# Substitutions in a two-helix interface: a minibinder against a DUF433 domain-containing protein

The target is a DUF433 domain-containing protein from *Panagrellus redivivus*.

Target sequence: MSVIYQNAEDERRSRSVVFKNIRELDSDDAEERHLEDYTTVMDIIRWLGITDDIDVSAVKRTPNRAYIMVTLLSLASKDLLLDRKGWLRTEPRLQDVYIEQARSLAVVENLRRRNDRRR

Starting minibinder sequence: SREEQELIRLLVRYLRRLRAERDREGNTPDIAFRMRKTVAQLRGFAKAAGDPDLAALVDELAR

A model of the two together, with the target as the first chain:
């Protein structure tokens, strides 16, 4: 196989980042929580000044509720977002927000295998 | 697809939120830009799906 992703999840992760320390809306309405996460992510991307070159194809909070996974249309969009993340330190409202590359399934699988080998 | 339908619903709700903000705060360049981008994305989905009800909804929300 070439470097072409055979797993849709692995391909999505390759174009994804995680946003950390974004408080989830205190609501029992899952769609309202999802909209608030989307709005917050889009506000941050706009503040970073890169909305013109970025289409977000998914915004999903992880099952542990700690992170928001944001999937971008292209790797170029991801690279630009990661290049700009340092600007977050200059805004008091955003200084605790972190943006990181999503882990690949290969990294996740290696960590799971290592855990399975332990006693 | 289910993922596209979820994104469409999300974008419609986001557009409603932007419109409400526009009506409350005024049509600032930032709000106008975000509305244009969201409308364009939704119109693309409506055209691809041949969904005139979505197209009409988006046109109503864009006013």
């Amino acid at each position: 196989m070439s470097v072409i992703y055979q797993n849709a999840e692995d391909e999505r992760r390759s174009r994804s980042v995680v946003f950390k320390n974004i408080r989830e809306l205190d609501s029992d309405d899952a769609e309202e929580r999802h909209l608030e996460d989307y709005t917050t992510v889009m506000d941050i991307i706009r503040w970073l000044g890169i909305t013109d070159d970025i289409d977000v194809s998914a915004v999903k909070r992880t099952p542990n509720r700690a992170y928001i996974m944001v999937t971008l249309l292209s790797l170029a969009s991801k690279d630009l977002l990661l290049d700009r993340k340092g600007w977050l330190r200059t805004e008091p409202r955003l200084q605790d927000v972190y943006i990181e590359q999503a882990r690949s399934l290969a990294v996740v699988e290696n960590l799971r295998r290592r855990n399975d080998r332990r006693r | 697809s289910r993922e596209e339908q979820e994104l469409i619903r999300l974008l419609v709700r986001y557009l409603r939120r932007l419109r409400a903000e526009r009506d409350r705060e005024g049509n600032t360049p930032d709000i106008a830009f975000r509305m244009r981008k969201t409308v364009a994305q939704l119109r693309g989905f409506a055209k691809a799906a041949g969904d005139p009800d979505l197209a009409a909804l988006v046109d109503e929300l864009a006013r």

All structures and rankings here were computed, not measured, so every statement about binding is a prediction.

## 1. Positions 6, 7 and 30

The first variant carried p.Glu6Arg + p.Leu7Ile on binder helix 1 and p.Asp30Gln on helix 2. It ranked far worse than the baseline, at this point the starting design, which therefore stayed in place. Binder Glu6 and Leu7 had only grazed target Lys60 and Ser57, while Asp30 had formed a salt bridge with target Arg46. The variant could not be placed reliably on the target. Neutral Gln30 could not have kept that charge pairing, a plausible but unisolated cause.

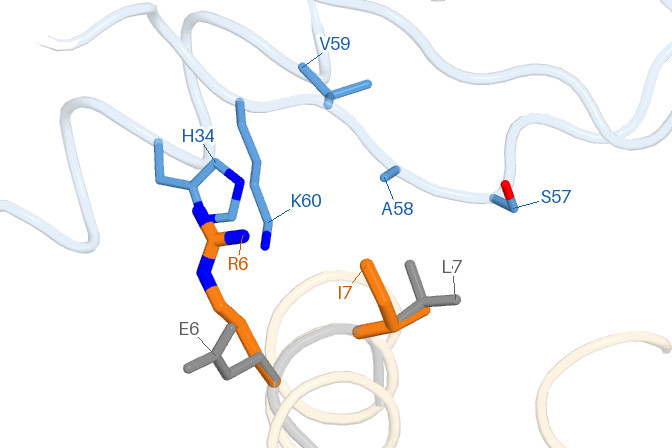
Close-up of p.Leu7Ile and p.Glu6Arg laid onto the earlier design's pose, with old side chains gray, new ones orange and target residues, including Ser57 and Lys60, blue. Here and below, any dashes link polar atoms that lie close in one sampled model; some don't hold up in repeat predictions, and the text doesn't count them.

## 2. Positions 10 and 14

Next came p.Leu10Thr + p.Tyr14Phe, both on helix 1. Against the unchanged baseline, this variant ranked far worse and was dropped. Binder Leu10 had packed against target His34, Leu35 and Tyr38; binder Tyr14 had covered target Leu35, Tyr38, Thr39 and Met42. No dependable pose remained to show new contacts. Threonine is smaller and more polar than leucine, so weaker packing at position 10 was a likely contributor, though the two changes were not separated.

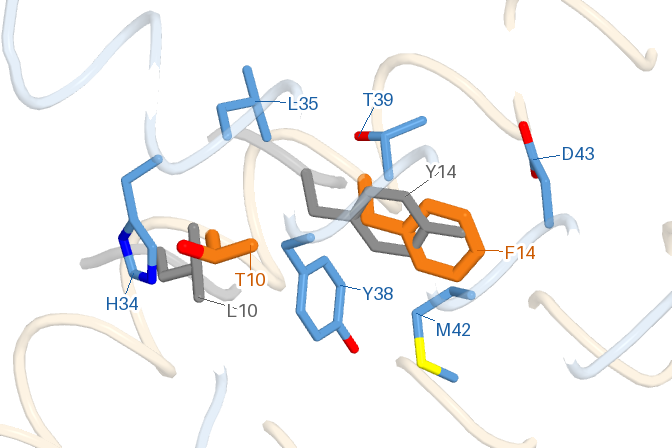
Close-up of p.Tyr14Phe and p.Leu10Thr, with target residues including His34, Leu35, Tyr38 and Met42.

## 3. Positions 14 and 34

This variant paired p.Tyr14Phe on helix 1 with p.Arg34Leu on helix 2. The result again ranked far worse, and the starting design remained the baseline. Binder Arg34 had formed a salt bridge with target Asp43 while lying close to target Arg46, a like charge. Tyr14 had packed on the same four target residues as before. The binding mode could not be predicted with confidence. Phenylalanine kept the aromatic ring but lost the hydroxyl, which may have mattered; the loss of Arg34's charge was an equally open explanation.

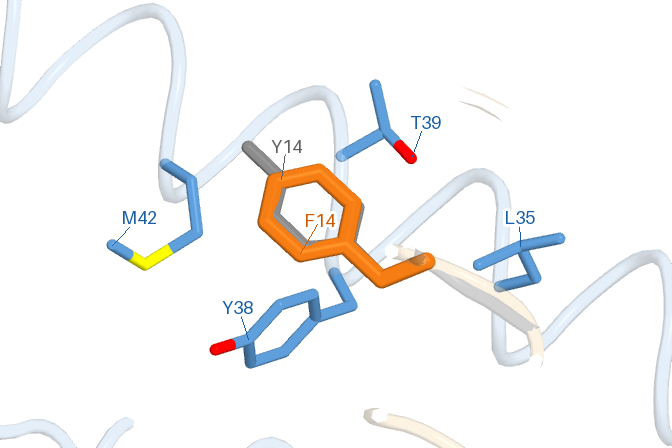
Close-up of p.Tyr14Phe laid onto the earlier design's pose, with target Leu35, Tyr38, Thr39 and Met42.

## 4. Positions 30 and 34

Here p.Asp30Trp was combined with p.Arg34Asn, both on helix 2. Far worse was the ranking, and neither substitution was kept. The new Trp30 still lay against target Arg46, but packing had replaced the salt bridge made by Asp30. Asn34 held no lasting contact with the target, whereas Arg34 had paired with target Asp43. The loss of two charge pairings offered a reasonable inference for the drop.

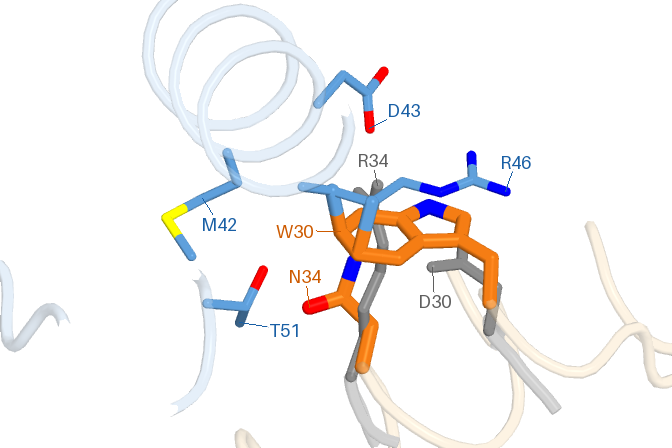
Close-up of p.Asp30Trp and p.Arg34Asn, with target Met42, Asp43, Arg46 and Thr51.

## 5. Positions 7 and 13

Two helix 1 substitutions, p.Leu7Thr + p.Arg13Asn, made up this variant. It ranked worse than the baseline, which was retained. Thr7 only skimmed target Val56 and Ser57. Binder Arg13 had packed on target Glu31 and Leu35 and formed a salt bridge with Glu31; Asn13 kept just a marginal contact with Leu35. Elsewhere, binder Leu11 moved from target Tyr38 to Val56, and packing by Phe33 on target Asp52 and by Lys37 on target Thr51 disappeared. Asparagine's shorter, neutral side chain probably accounted for the lost salt bridge.

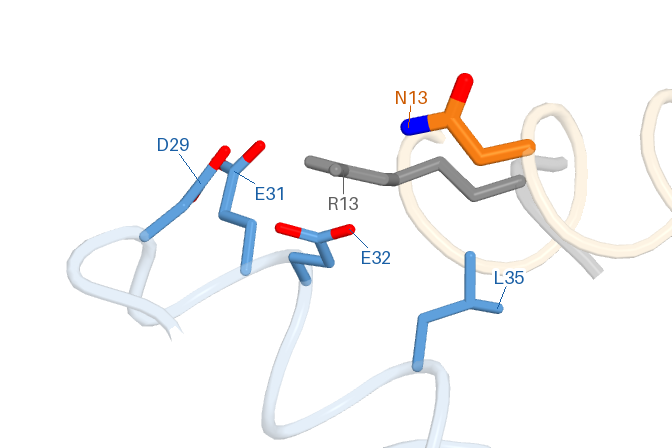
Close-up of p.Arg13Asn, with target Asp29, Glu31, Glu32 and Leu35.

## 6. Positions 3, 14 and 33

The substitutions were p.Glu3Gln + p.Tyr14Val on helix 1 and p.Phe33Met on helix 2. This variant ranked far worse, leaving the baseline untouched. Glu3 had made only fleeting contact with the target, but Tyr14 had packed broadly along its helix and Phe33 had rested on target Arg46, Thr51 and Asp52. The model found no trustworthy arrangement for the variant. Valine, small and without a ring, could not have matched tyrosine's coverage, although its effect was not isolated.

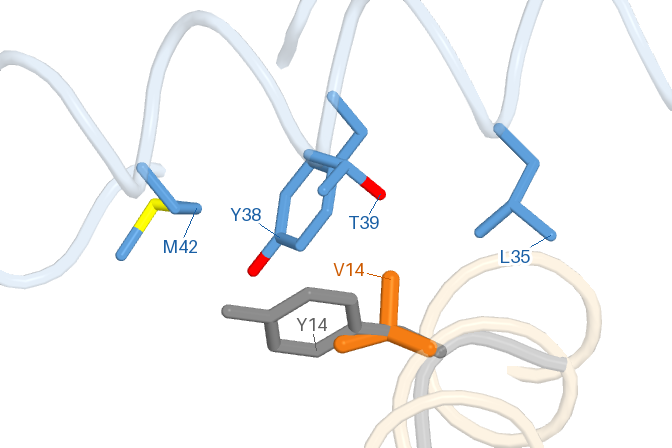
Close-up of p.Tyr14Val laid onto the earlier design's pose, with target Leu35, Tyr38, Thr39 and Met42.

## 7. Positions 23, 33 and 47

This variant joined p.Asp23Ala on helix 1 to p.Phe33Gln + p.Lys47Ala on helix 2. It ranked better, and all three substitutions passed into the new baseline. Positions 23 and 47 had no steady target contact before or after. Gln33 kept packing on target Thr51 and gained a hydrogen bond to target Asp52, while Phe33's contact with Arg46 was lost. Binder Arg13 also gained a salt bridge with target Glu32, though packing by Arg34 on target Asp43 and by Lys37 on target Thr51 was lost. Polar glutamine may have suited the acidic Asp52, but the gain could not be assigned to one substitution.

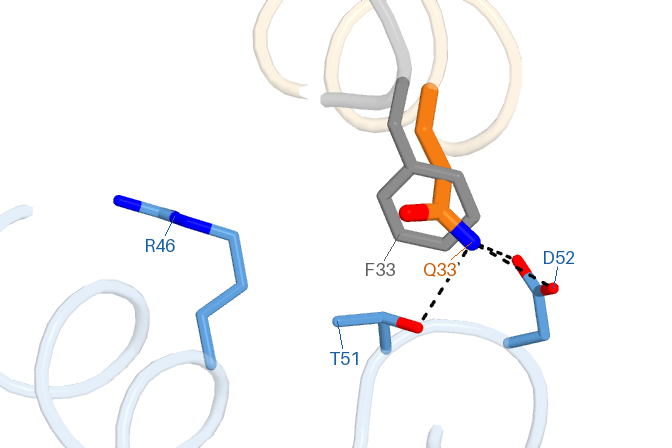
Close-up of p.Phe33Gln, with target Arg46, Thr51 and Asp52.

## 8. Positions 10, 13 and 33

On the new baseline, p.Leu10Met + p.Arg13Lys changed helix 1 and p.Gln33Arg changed helix 2. The variant ranked far worse and was not carried forward. Met10 touched the same target residues as Leu10, and Lys13 kept its salt bridge with target Glu31 but lost the one with Glu32. Arg33 packed on target Asp52 without Gln33's hydrogen bond or its contact with Thr51. Binder Tyr14 even gained packing on target Met42. These modest changes did not fully explain so large a fall.

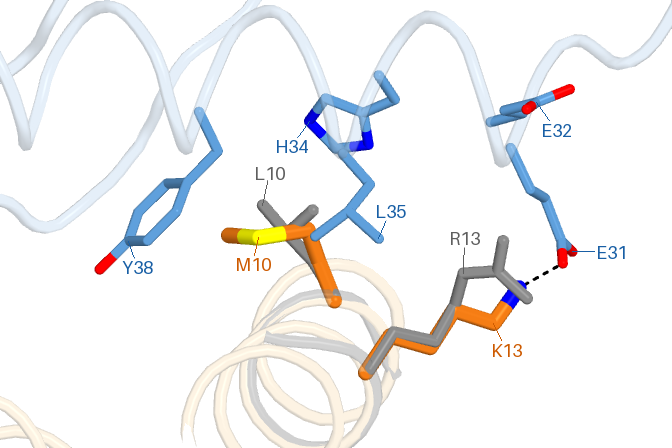
Close-up of p.Leu10Met and p.Arg13Lys, with target Glu31, Glu32, His34, Leu35 and Tyr38.

## 9. Positions 13, 30 and 33

This time p.Arg13Met on helix 1 accompanied p.Asp30Glu + p.Gln33Lys on helix 2. In the ranking it fell far below the baseline, which stood. Met13 still packed on target Glu31 and Leu35, but both salt bridges were gone. Glu30 preserved the pairing with target Arg46, while Lys33 had only slight contact with target Thr51 and Asp52. Binder Lys37 lost its salt bridge with target Asp55 and its hydrogen bond to the backbone of Ile54; Gln41 lost one to the backbone of Val56. Uncharged methionine could not pair with the target's acids, a probable part of the loss.

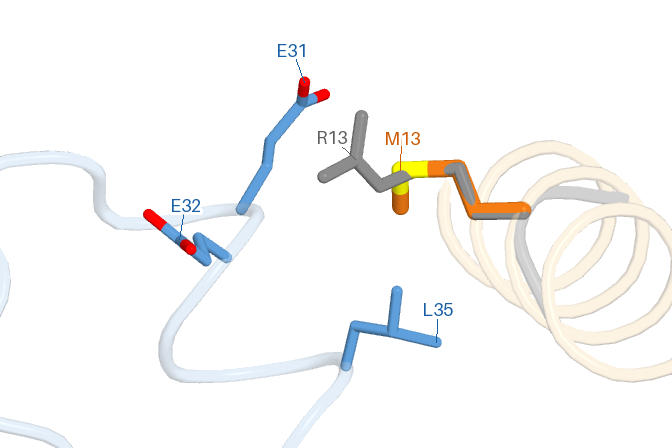
Close-up of p.Arg13Met, with target Glu31, Glu32 and Leu35.

## 10. Positions 7, 11 and 17

Three helix 1 positions changed together: p.Leu7Val + p.Leu11Lys + p.Arg17Val. This variant ranked far worse, so the baseline was unaltered. Leu7 had packed on target Ser57 and Leu11 on target Tyr38. Binder Arg17 had combined packing on target Leu35, a salt bridge with Glu36 and a hydrogen bond to Thr39. No replacement contacts could be read with confidence. Valine could provide neither the charge nor the hydrogen bond of arginine, which may have contributed.

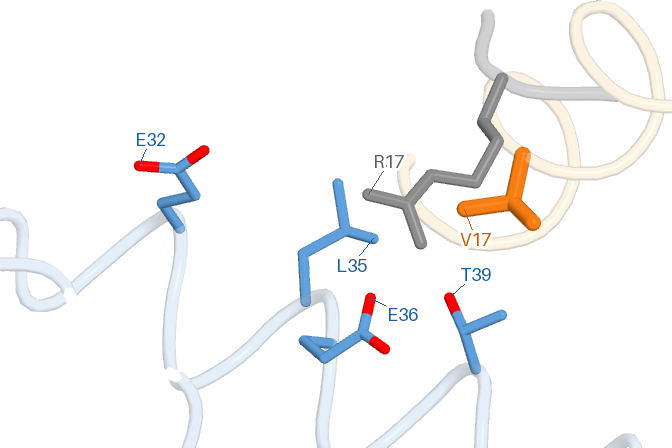
Close-up of p.Arg17Val, with target Glu32, Leu35, Glu36 and Thr39.

## 11. Positions 17 and 37

The pair p.Arg17Gly + p.Lys37His altered one position on each helix. Compared with the baseline it ranked far worse, and neither change was adopted. Arg17's three interactions were as described above; binder Lys37 had formed a salt bridge with target Asp55 and a hydrogen bond to the backbone of Ile54. The variant yielded no convincing complex. Glycine has no side chain with which to replace arginine's contacts, though the share due to Lys37His remained unknown.

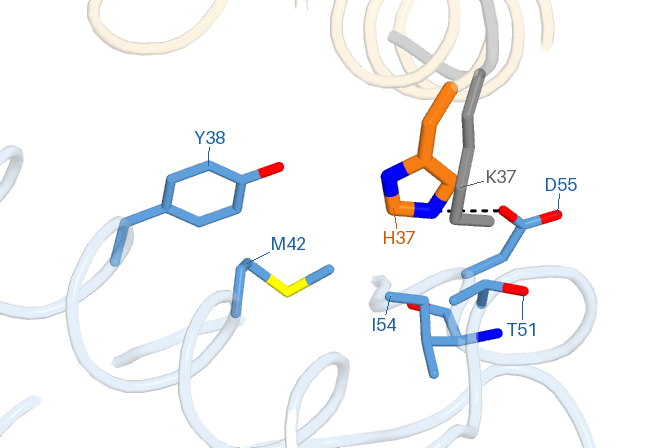
Close-up of p.Lys37His, with target residues including Thr51, Ile54 and Asp55.

## 12. Positions 33 and 34

Neighboring helix 2 residues changed in p.Gln33Val + p.Arg34Leu. The variant ranked better and became the baseline, now carrying Ala23, Val33, Leu34 and Ala47. Val33 packed on target Thr51 and Asp52, giving up Gln33's hydrogen bond. Leu34 packed on target Arg46 and Thr51. New salt bridges linked binder Glu21 to target Arg46 and binder Arg36 to target Asp52; Tyr14 gained packing on target Met42, while Leu7 lost its contact with Ser57. Removing Arg34's positive charge from beside target Arg46 probably eased repulsion, but the two substitutions were not tested apart.

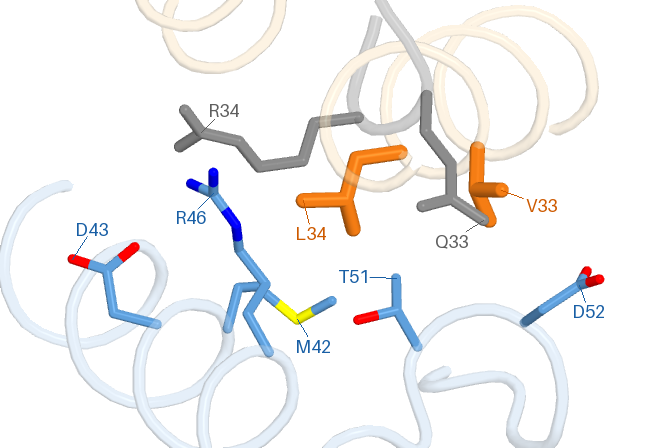
Close-up of p.Arg34Leu and p.Gln33Val, with target Met42, Asp43, Arg46, Thr51 and Asp52.

## 13. Positions 17, 30 and 41

This variant contained p.Arg17Glu on helix 1 and p.Asp30Tyr + p.Gln41Phe on helix 2. It ranked far worse than the updated baseline and was set aside. Arg17 had paired with target Glu36, and Asp30 with target Arg46; Gln41 had made only light contact. The prediction settled on no credible pose. Glutamate at position 17 would have placed a negative charge near target Glu36, so repulsion was a sensible inference.

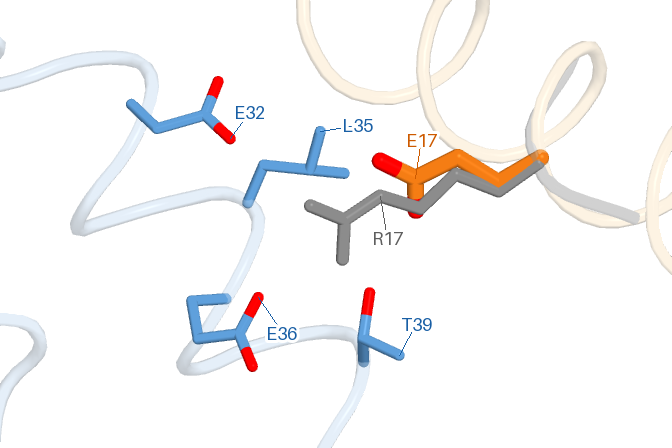
Close-up of p.Arg17Glu laid onto the earlier design's pose, with target Glu32, Leu35, Glu36 and Thr39.

## 14. Positions 13, 17 and 30

Now p.Arg13Thr + p.Arg17Lys on helix 1 joined p.Asp30Tyr on helix 2. The ranking was far worse, and the baseline persisted. The binder shifted on the target: Thr13 and Lys17 held no stable contacts, and Tyr30 packed on target Arg46 without a salt bridge. Binder Arg9 also lost its pairing with target Glu31, Val33 its packing on Asp52 and Leu34 its packing on Thr51. Lost charge pairing may have favored the shift, but no single substitution could be blamed.

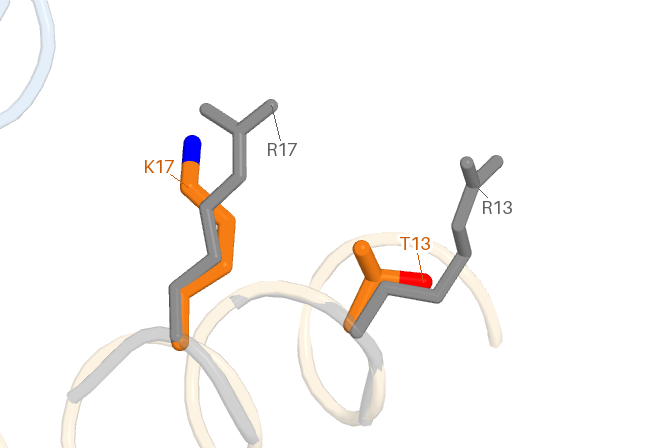
Close-up of p.Arg17Lys and p.Arg13Thr, with the old binder laid onto the new pose and no target residue close enough to be drawn.

## 15. Positions 9, 17 and 33

The next combination was p.Arg9Ala + p.Arg17His on helix 1 with p.Val33Ala on helix 2. It, too, ranked far worse, and the baseline did not change. The binder adopted a different pose. Ala9 lacked Arg9's salt bridge with target Glu31, His17 packed on target Tyr38 and Ala58, and Ala33 only just reached target Glu31. Alanine's small, neutral side chain could not replace Arg9's charge, one possible reason among three coupled changes.

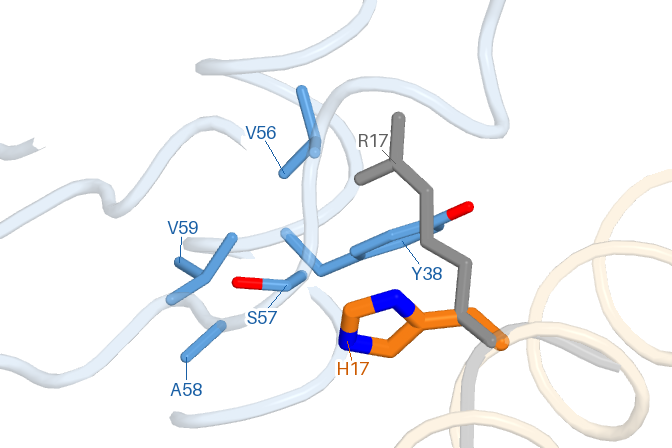
Close-up of p.Arg17His, with the old binder laid onto the new pose and target residues including Tyr38 and Ala58.

## 16. Positions 10, 17 and 30

This variant held p.Leu10Thr + p.Arg17Lys on helix 1 and p.Asp30Glu on helix 2. Far worse than the baseline in rank, it contributed nothing to later variants. Leu10 had packed on target His34, Leu35 and Tyr38, and the other two positions had carried salt bridges. No well-defined complex emerged. Lys17 and Glu30 preserved the original charges, so reduced packing by the smaller, more polar Thr10 was a plausible factor.

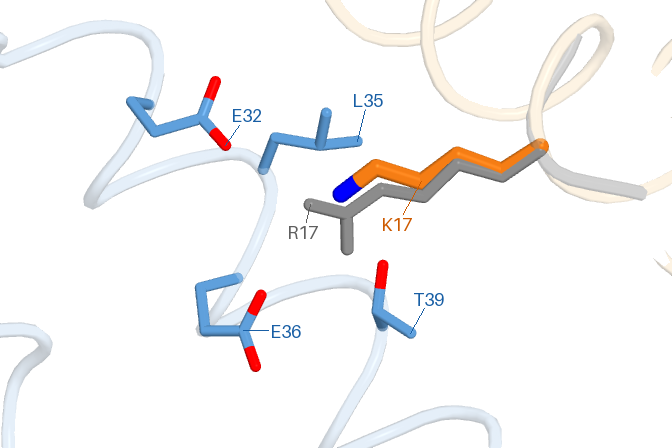
Close-up of p.Arg17Lys laid onto the earlier design's pose, with target Glu32, Leu35, Glu36 and Thr39.

## 17. Positions 10 and 30

In this variant, p.Leu10Met on helix 1 was coupled with p.Asp30Lys on helix 2. It ranked far worse, and the baseline was kept. Leu10 had supplied packing and Asp30 a salt bridge with target Arg46, but the variant's own contacts could not be resolved. Lys30 would have reversed the charge facing Arg46, making repulsion a likely contributor.

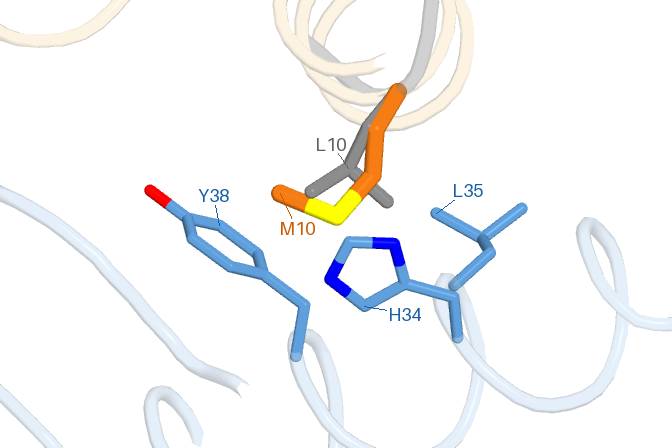
Close-up of p.Leu10Met laid onto the earlier design's pose, with target His34, Leu35 and Tyr38.

## The final design

The overall best was the variant from section 12, which ranked far better than the starting design. Its net substitutions were p.Asp23Ala + p.Phe33Val + p.Arg34Leu + p.Lys47Ala.

Final minibinder sequence: SREEQELIRLLVRYLRRLRAERAREGNTPDIAVLMRKTVAQLRGFAAAAGDPDLAALVDELAR

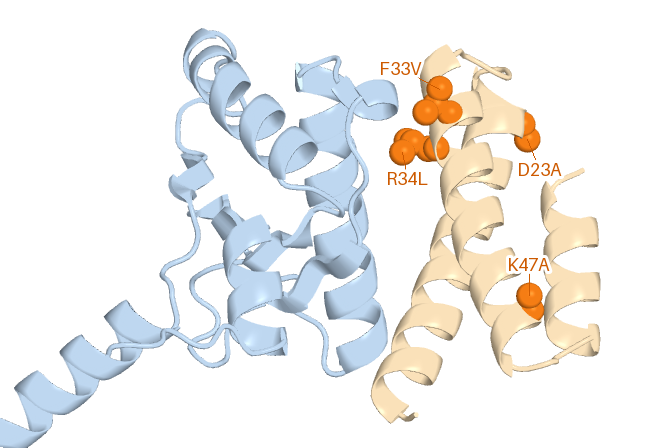
The whole final complex, with the target pale blue, the binder pale orange and the side chains that differ from the start shown as orange spheres.

## What this target wanted from a binder

The predictions favored a helix 1 that combined packing with positive charge. Leu10 and Tyr14 covered the target around Leu35 and Tyr38, and every variant that changed either one ranked far worse. Arg9 and Arg13 faced target Glu31, while Arg17 served Leu35, Thr39 and Glu36. No replacement at these arginines ranked better, and even Lys17 appeared only in failing combinations.

On helix 2, the predictions favored an acid at position 30 opposite target Arg46. Asp30 was the safest choice: Glu30 could keep the salt bridge, yet both variants containing it ranked far worse. Lys37 was best left in place for target Asp55 and the nearby backbone. Position 33 accepted Gln and then Val, whereas Met, Arg, Lys and Ala came only in variants that ranked far worse. Leucine at 34 succeeded alongside Val33, but not alongside Phe14 in the earlier background.

The predictions therefore advised against positive charge near target Arg46, negative charge near target Glu36, and the loss of packing at positions 10 and 14. Because every variant combined substitutions, these remained working preferences, not proven single-residue effects.